# Shaping a helical minibinder against a DUF4351 protein

A tryptophan, with its broad indole ring, marked one end of the binding site on the target, a DUF4351 domain-containing protein from Candidatus Accumulibacter. The rest of this helical surface mixed leucines and glycines with charged side chains. All structures and binding effects described here were computed, not measured.

Target sequence: MSGGELMLTIAEQWEQLAMEKGIEKGEARLLTQLLTWRFGPPPAWVETKLAHAEPALMEAWAKRVLDAQTLDAVFVERG

Starting minibinder, 75 residues: SNLSAEEIVRRAKEILEKAAKEQGQEGVVLAAIPVYREVQIEVREFEDEEEAERVLEEVLEIIREALQKAKELEQ

The two are predicted to dock like this:
């Protein structure tokens, strides 16, 4: 057991959560830019997917932007 | 512990331009993901939020330019 991990103050926890949320928004911003540059401004269903996706999933989608032939193909989930 | 805005941008540009020349468009996307994440972390140390936003926008423009350069080199 590590006392250090249990010693984060409430203020420190809020800062960590804010940082993580900001990074998630930035990754969505980057992906939106990549999609826009290739396919034009994304439709609402794409924005909904980005709002609910984990960062690792968004990174996987970003890597597919260049190889996908259609916007839909970027988001194909094969598991 | 804090990098200046100029140093952050210079490092990002160097990485992305190298990726464009050596690895093409795919290489630029693969590099852009970790580069943009690191820049976000670094600019959170800035006291001036407007400067942080300018750096993030500049890095996005650098990514766009690197993709364009890589595309031109593929032709």
């Amino acid at each position: 057991m590590s006392g250090g991990e249990l010693m984060l103050t409430i203020a420190e926890q809020w800062e960590q959560l804010a940082m993580e949320k900001g990074i998630e928004k930035g990754e969505a911003r980057l992906l939106t830019q990549l999609l826009t540059w290739r396919f034009g401004p994304p439709p609402a269903w794409v924005e909904t997917k980005l709002a609910h996706a984990e960062p690792a999933l968004m990174e996987a989608w970003a890597k597919r932007v260049l190889d996908a032939q259609t916007l839909d193909a970027v988001f194909v989930e094969r598991g | 512990s804090n990098l200046s805005a100029e140093e952050i941008v210079r490092r990002a540009k160097e990485i992305l331009e190298k990726a464009a020349k050596e690895q093409g468009q795919e290489g630029v996307v693969l590099a852009a993901i970790p580069v943009y994440r690191e820049v976000q972390i670094e600019v959170r140390e800035f006291e001036d939020e407007e400067e942080a936003e300018r750096v993030l926008e500049e890095v996005l423009e650098i990514i766009r330019e690197a993709l364009q350069k890589a595309k031109e080199l593929e032709q």

The binder faced the target with its second and third helices. Each step made substitutions in the template, the best design so far, and was compared with it. Residues belong to the binder unless assigned to the target.

## Step 1: V29A + I33L + E57R

V29 had packed against target L34 and L66, I33 against target E59, A62 and K63, and E57 had paired with target R29. The variant ranked far worse and had no reliable pose. Disturbed packing and an arginine facing another arginine were both plausible causes.

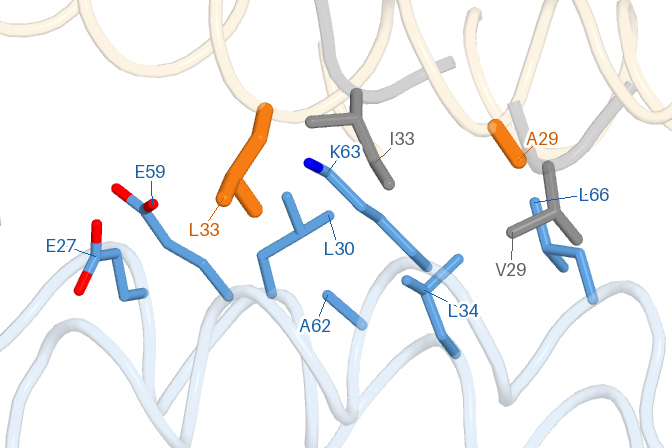
I33L and V29A near target L34, A62, K63 and L66, with old side chains gray, new ones orange and target residues blue. Here and below, any dashes link polar atoms that lie close in one sampled model; the description keeps to bonds found in a majority of the models.

## Step 2: E26R + R37Q + L67V

E26 had sat near the like-charged target D67, R37 had formed salt bridges with target E27 and E59, and L67 had rested on target W37. A large predicted loss followed, with no trustworthy placement. Removing R37's charge or shortening L67 may have outweighed any benefit at position 26.

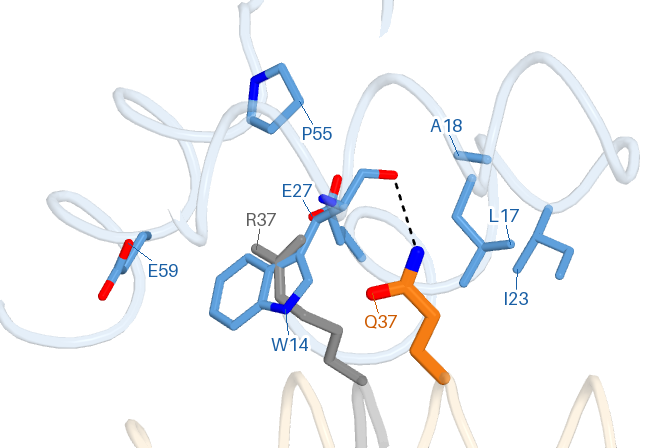
R37Q with target I23, E27 and E59.

## Step 3: E26K + R44Q + Q68E

Beside the same acidic pairing at E26, R44 had touched target M19, while Q68 had lacked a steady partner. This combination was predicted to strengthen binding and became the template. K26 formed a salt bridge with target D67, Q44 kept the methionine contact, and E68 reached target W37. Turning repulsion into attraction probably helped, although no substitution was isolated.

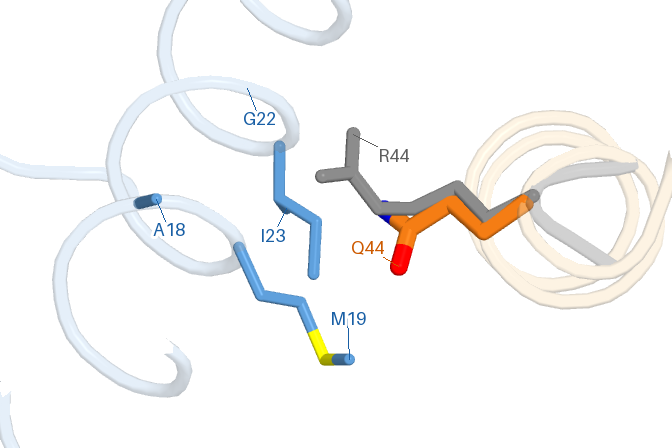
R44Q with target M19, G22 and I23.

## Step 4: Q25V + K26Y + L60M

Q25 had grazed target W37 and L66, and K26 had bridged to target D67. L60 had packed against target R29, L30 and Q33, with a backbone hydrogen bond to that glutamine. The predicted effect was negative. V25 packed on both of Q25's neighbors and Y26 on target L66, but the salt bridge and hydrogen bond disappeared, apparently costing more than the packing returned.

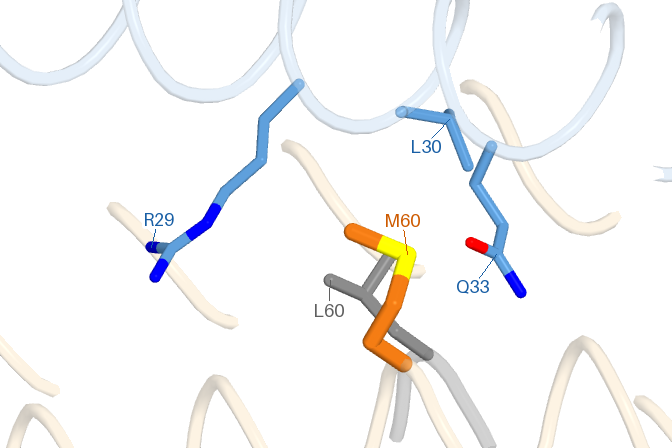
L60M with target R29, L30 and Q33.

## Step 5: Q25R + K26E

Q25 had lain lightly against target W37 and L66, next to K26's bridge to target D67. The pair ranked worse. R25 only brushed target L66, E26 leaned on that leucine, and I33 lost target K63. The result supported a role for the salt bridge, though R25 could have contributed.

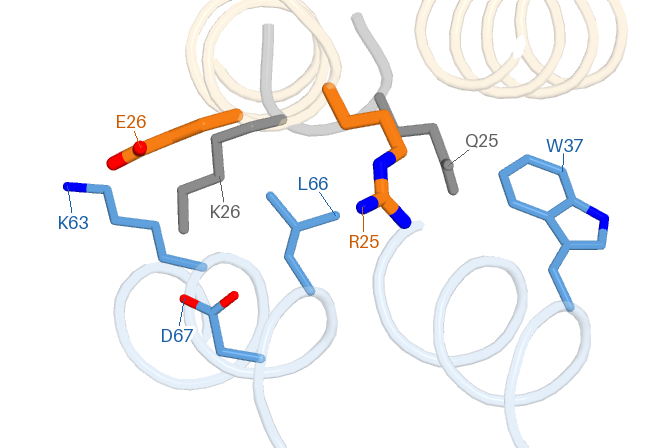
K26E and Q25R with target W37, K63, L66 and D67.

## Step 6: Q44M + L60M + E68Q

Q44 had contacted target M19, L60 target R29, L30 and Q33, and E68 target W37. Binding was predicted to weaken sharply. No dependable pose emerged, so contacts could not explain why such moderate substitutions fared so badly.

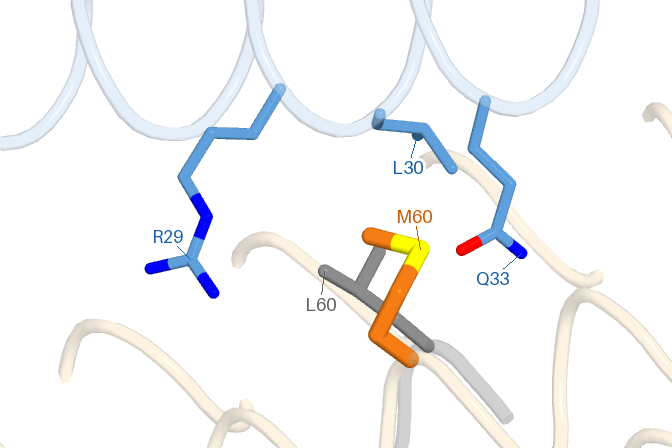
L60M laid onto the template's pose, with target R29, L30 and Q33.

## Step 7: K26D + Q44F + I63F

K26 had paired with target D67, Q44 had touched target M19, and I63 had skimmed target L30, Q33 and L34. This design ranked far worse, its position unresolved. Aspartate presumably restored the repulsion, and the phenylalanines may have been too bulky.

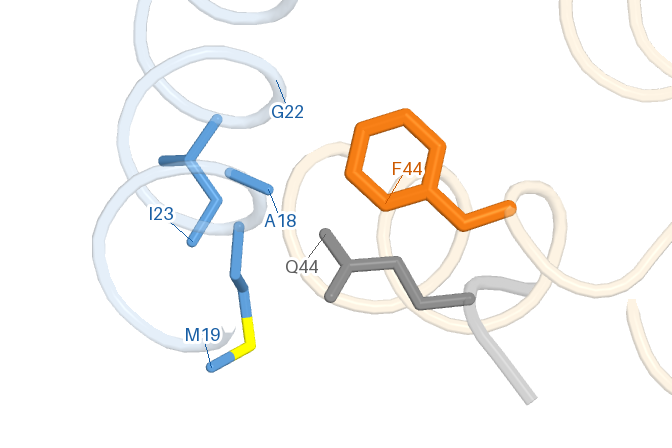
Q44F with target M19, G22 and I23.

## Step 8: I33S + Q44F + E53R

I33 had lain against target E59, A62 and K63, Q44 against target M19, and E53 had bridged to target R29. The predicted loss was large, and no clear pose remained. Serine offered little packing surface, while R53 would likely repel the target arginine.

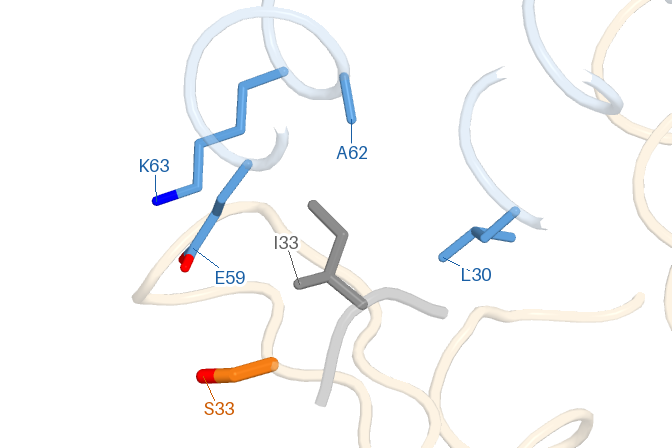
I33S laid onto the template's pose, with target L30, E59, A62 and K63.

## Step 9: L30Y + Q44M + L67M

L30 had packed on target K63, Q44 on target M19, and L67 on target W37. These substitutions were predicted to destabilize the complex greatly. Without a credible pose the cause stayed open, though tyrosine might have crowded the space that leucine filled.

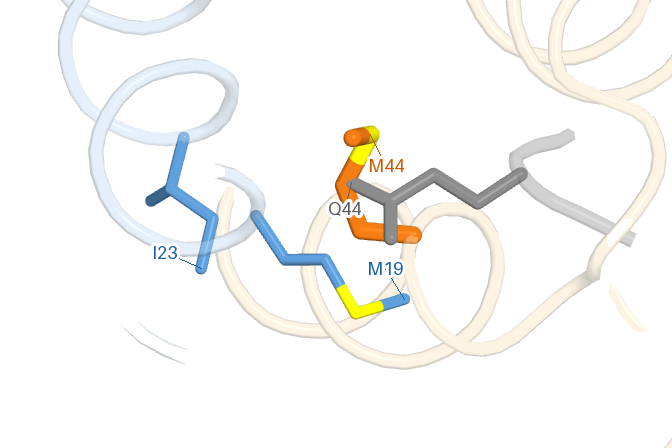
Q44M with target M19 and I23.

## Step 10: Y36L + E53D

Y36 had covered target G26 and L30, and E53 had paired with target R29. The variant ranked far worse. L36 kept only the leucine contact and D53 had no steady partner; A32 gained target L30 while Q44 lost target M19. Both replacements seemed too short: aspartate kept the charge without the reach, and leucine left the glycine uncovered.

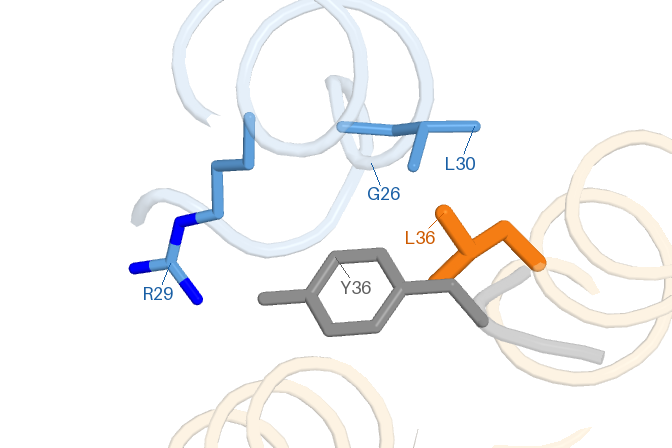
Y36L with target G26, R29 and L30.

## Step 11: A32K + Y36D + R64L

A32 had grazed target L30, Y36 had covered target G26 and L30, and R64 had brushed target Q33 and W37. The predicted effect was strongly negative, with no reliable binding geometry. Placing charges against a nonpolar patch was a likely problem.

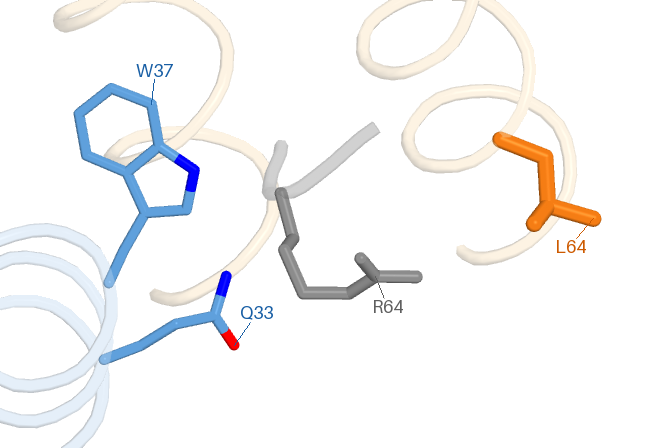
R64L laid onto the template's pose, with target Q33 and W37.

## Step 12: Q40N + L60K + E68I

Q40 had rested on target G26, L60 on target R29, L30 and Q33, and E68 on target W37. A large predicted loss resulted, and the binder could not be placed with confidence. Lysine beside the target's arginine and leucine was a reasonable suspect.

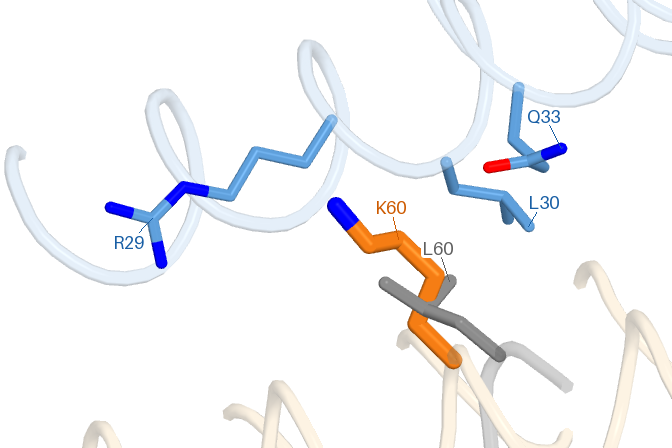
L60K with target R29, L30 and Q33.

## Step 13: Q40S + I41Q + L60V

Q40 had packed on target G26, I41 had grazed target I23, and L60 had spanned target R29, L30 and Q33. The design ranked worse. S40 shifted to target I23, Q41 had no steady contact, and V60 kept its backbone hydrogen bond but lost its packing. Despite new contacts from A32, I33 and Y36, the K26 and E53 salt bridges broke, suggesting that the smaller side chains had let the binder shift.

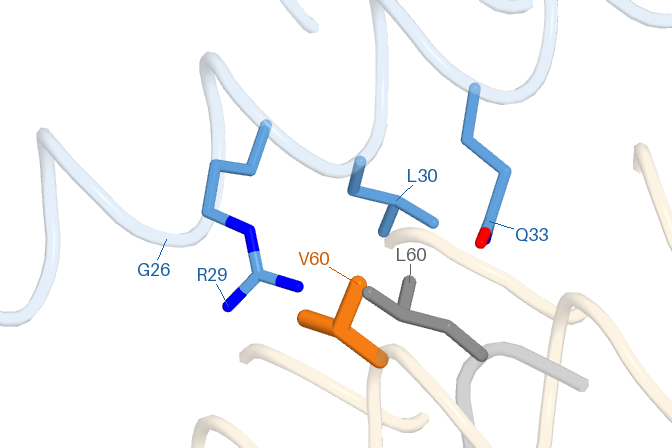
L60V with target G26, R29, L30 and Q33.

## Step 14: V29T + L60K

V29 had packed on target L34 and L66, and L60 on target R29, L30 and Q33. Binding was predicted to weaken greatly, with no convincing pose. Both substitutions brought polar groups to target leucines, probably an unfavorable exchange.

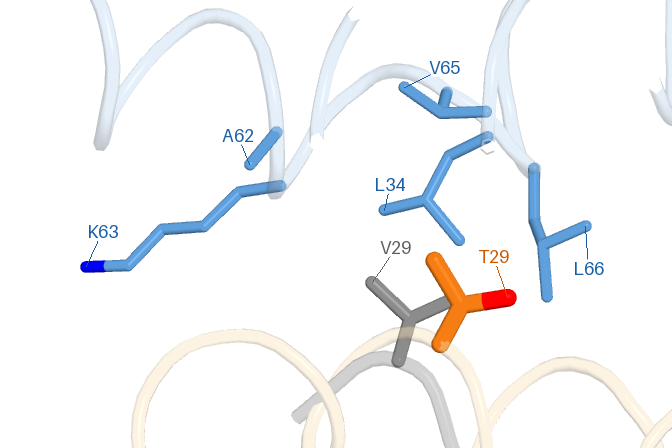
V29T with target L34, A62, K63 and L66.

## Step 15: Q25M + I41M

Q25 had made only glancing contact with target W37 and L66, as had I41 with target I23. The pair brought a predicted gain and was carried forward. M25 packed on the tryptophan and leucine, whereas M41 had no steady partner; I33 gained target L30 and Q44 lost target M19. Flexible, nonpolar M25 was the likelier contributor, though it was not tested alone.

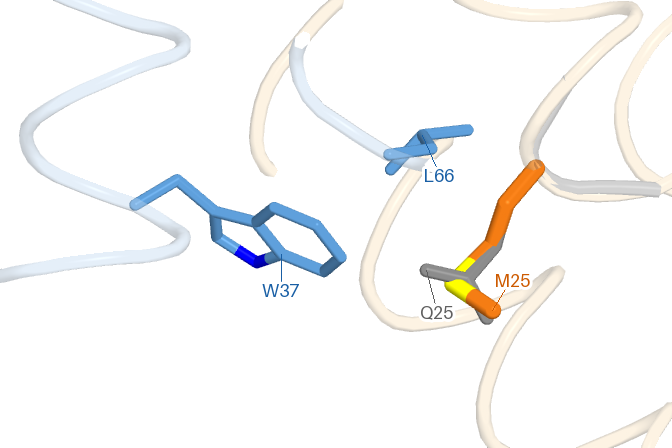
Q25M with target W37 and L66.

## Step 16: V29L + Q40N + L56Y

V29 had packed on target L34 and L66, Q40 had touched target G26 and hydrogen-bonded to the target G22 backbone, and L56 had skimmed target R29. The combination ranked better and became the template.

L29 added target K63 to its contacts, N40 hydrogen-bonded to the target I23 backbone, and Y56 packed on target G26 and R29. K26 and Y36 gained hydrogen bonds to the target backbone and Q44 regained target M19, although the packing gained by M25 and I33 in step 15 was lost. Larger side chains at 29 and 56 plausibly filled spare room. Q40N had also appeared in step 12, so its presence there had not shown it to be harmful.

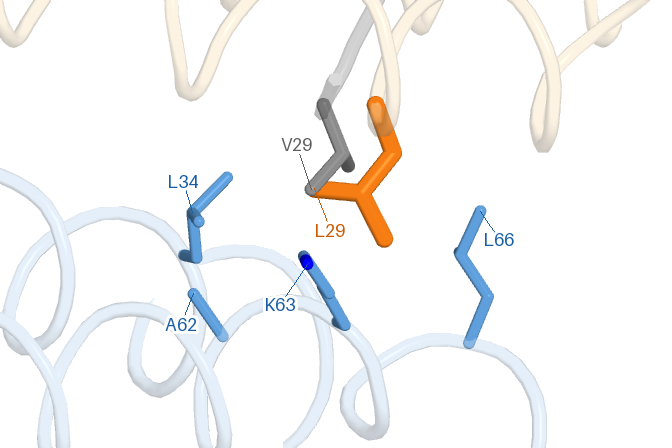
V29L with target L34, A62, K63 and L66.

## Step 17: I33V + N40V + L73A

I33 had packed on target E59, A62 and K63, N40 had bonded to the target I23 backbone, and L73 had made no steady target contact. The predicted effect was strongly negative. V33 touched target L30 and E59 instead, and V40 packed on target G22 and I23 without the hydrogen bond. Y36 also lost its backbone bond and Y56 its glycine contact, for which renewed packing by M25 apparently could not compensate.

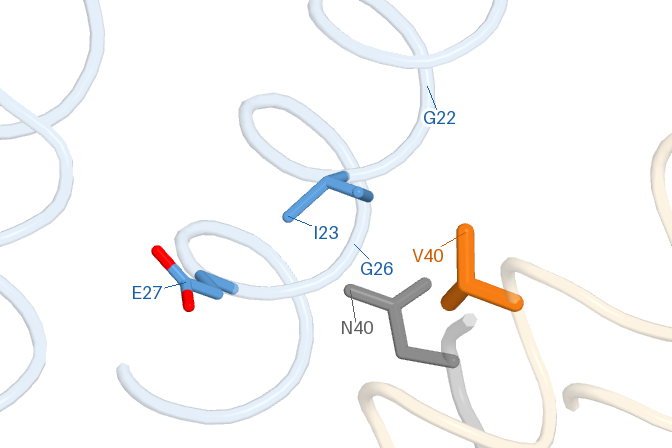
N40V with target G22, I23, G26 and E27.

## Step 18: I33V + Y36F

I33 had contacted target E59, A62 and K63, while Y36 had covered target G26 and L30 and hydrogen-bonded to the glycine's backbone. The variant ranked worse. V33 lost target A62, and F36 kept the packing but lacked the hydrogen bond. The missing carbon, the missing hydroxyl or both could have been responsible.

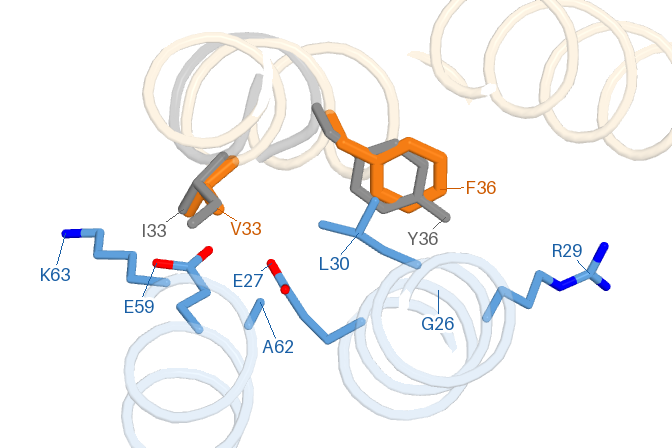
I33V and Y36F with target G26, L30, E59, A62 and K63.

## The resulting design

The best design came from step 16. It carried Q25M + E26K + V29L + Q40N + I41M + R44Q + L56Y + Q68E, ranked far better than the start, and had a confidently predicted interface.

Final sequence: SNLSAEEIVRRAKEILEKAAKEQGMKGVLLAAIPVYREVNMEVQEFEDEEEAERVYEEVLEIIREALEKAKELEQ

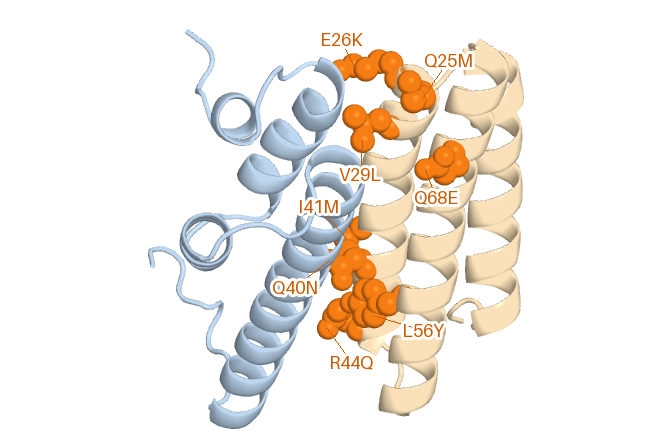
The final complex, with the target pale blue, the binder pale orange and the side chains that differ from the start as orange spheres.

## What this target wants

Because substitutions came in groups, these preferences remained inferences. The predictions favored a nonpolar core: L29 against target L34 and L66, L30 and I33 along target K63, L60 against target L30, and L67 on target W37. Over target G26, where the absent side chain leaves the backbone accessible, they favored tyrosines at 36 and 56 and a hydrogen-bonding amide at 40. The final model also placed M41 on target I23, Q44 on target M19, and E68 in a hydrogen bond with target W37.

Around the core, the predictions favored complementary charges with enough reach: K26 for target D67, R37 for target E59, and E53 for target R29. They disfavored designs with an acid at 26, a positive charge near target R29, smaller or polar residues at 29, 33 or 60, or anything tried in place of tyrosine at 36.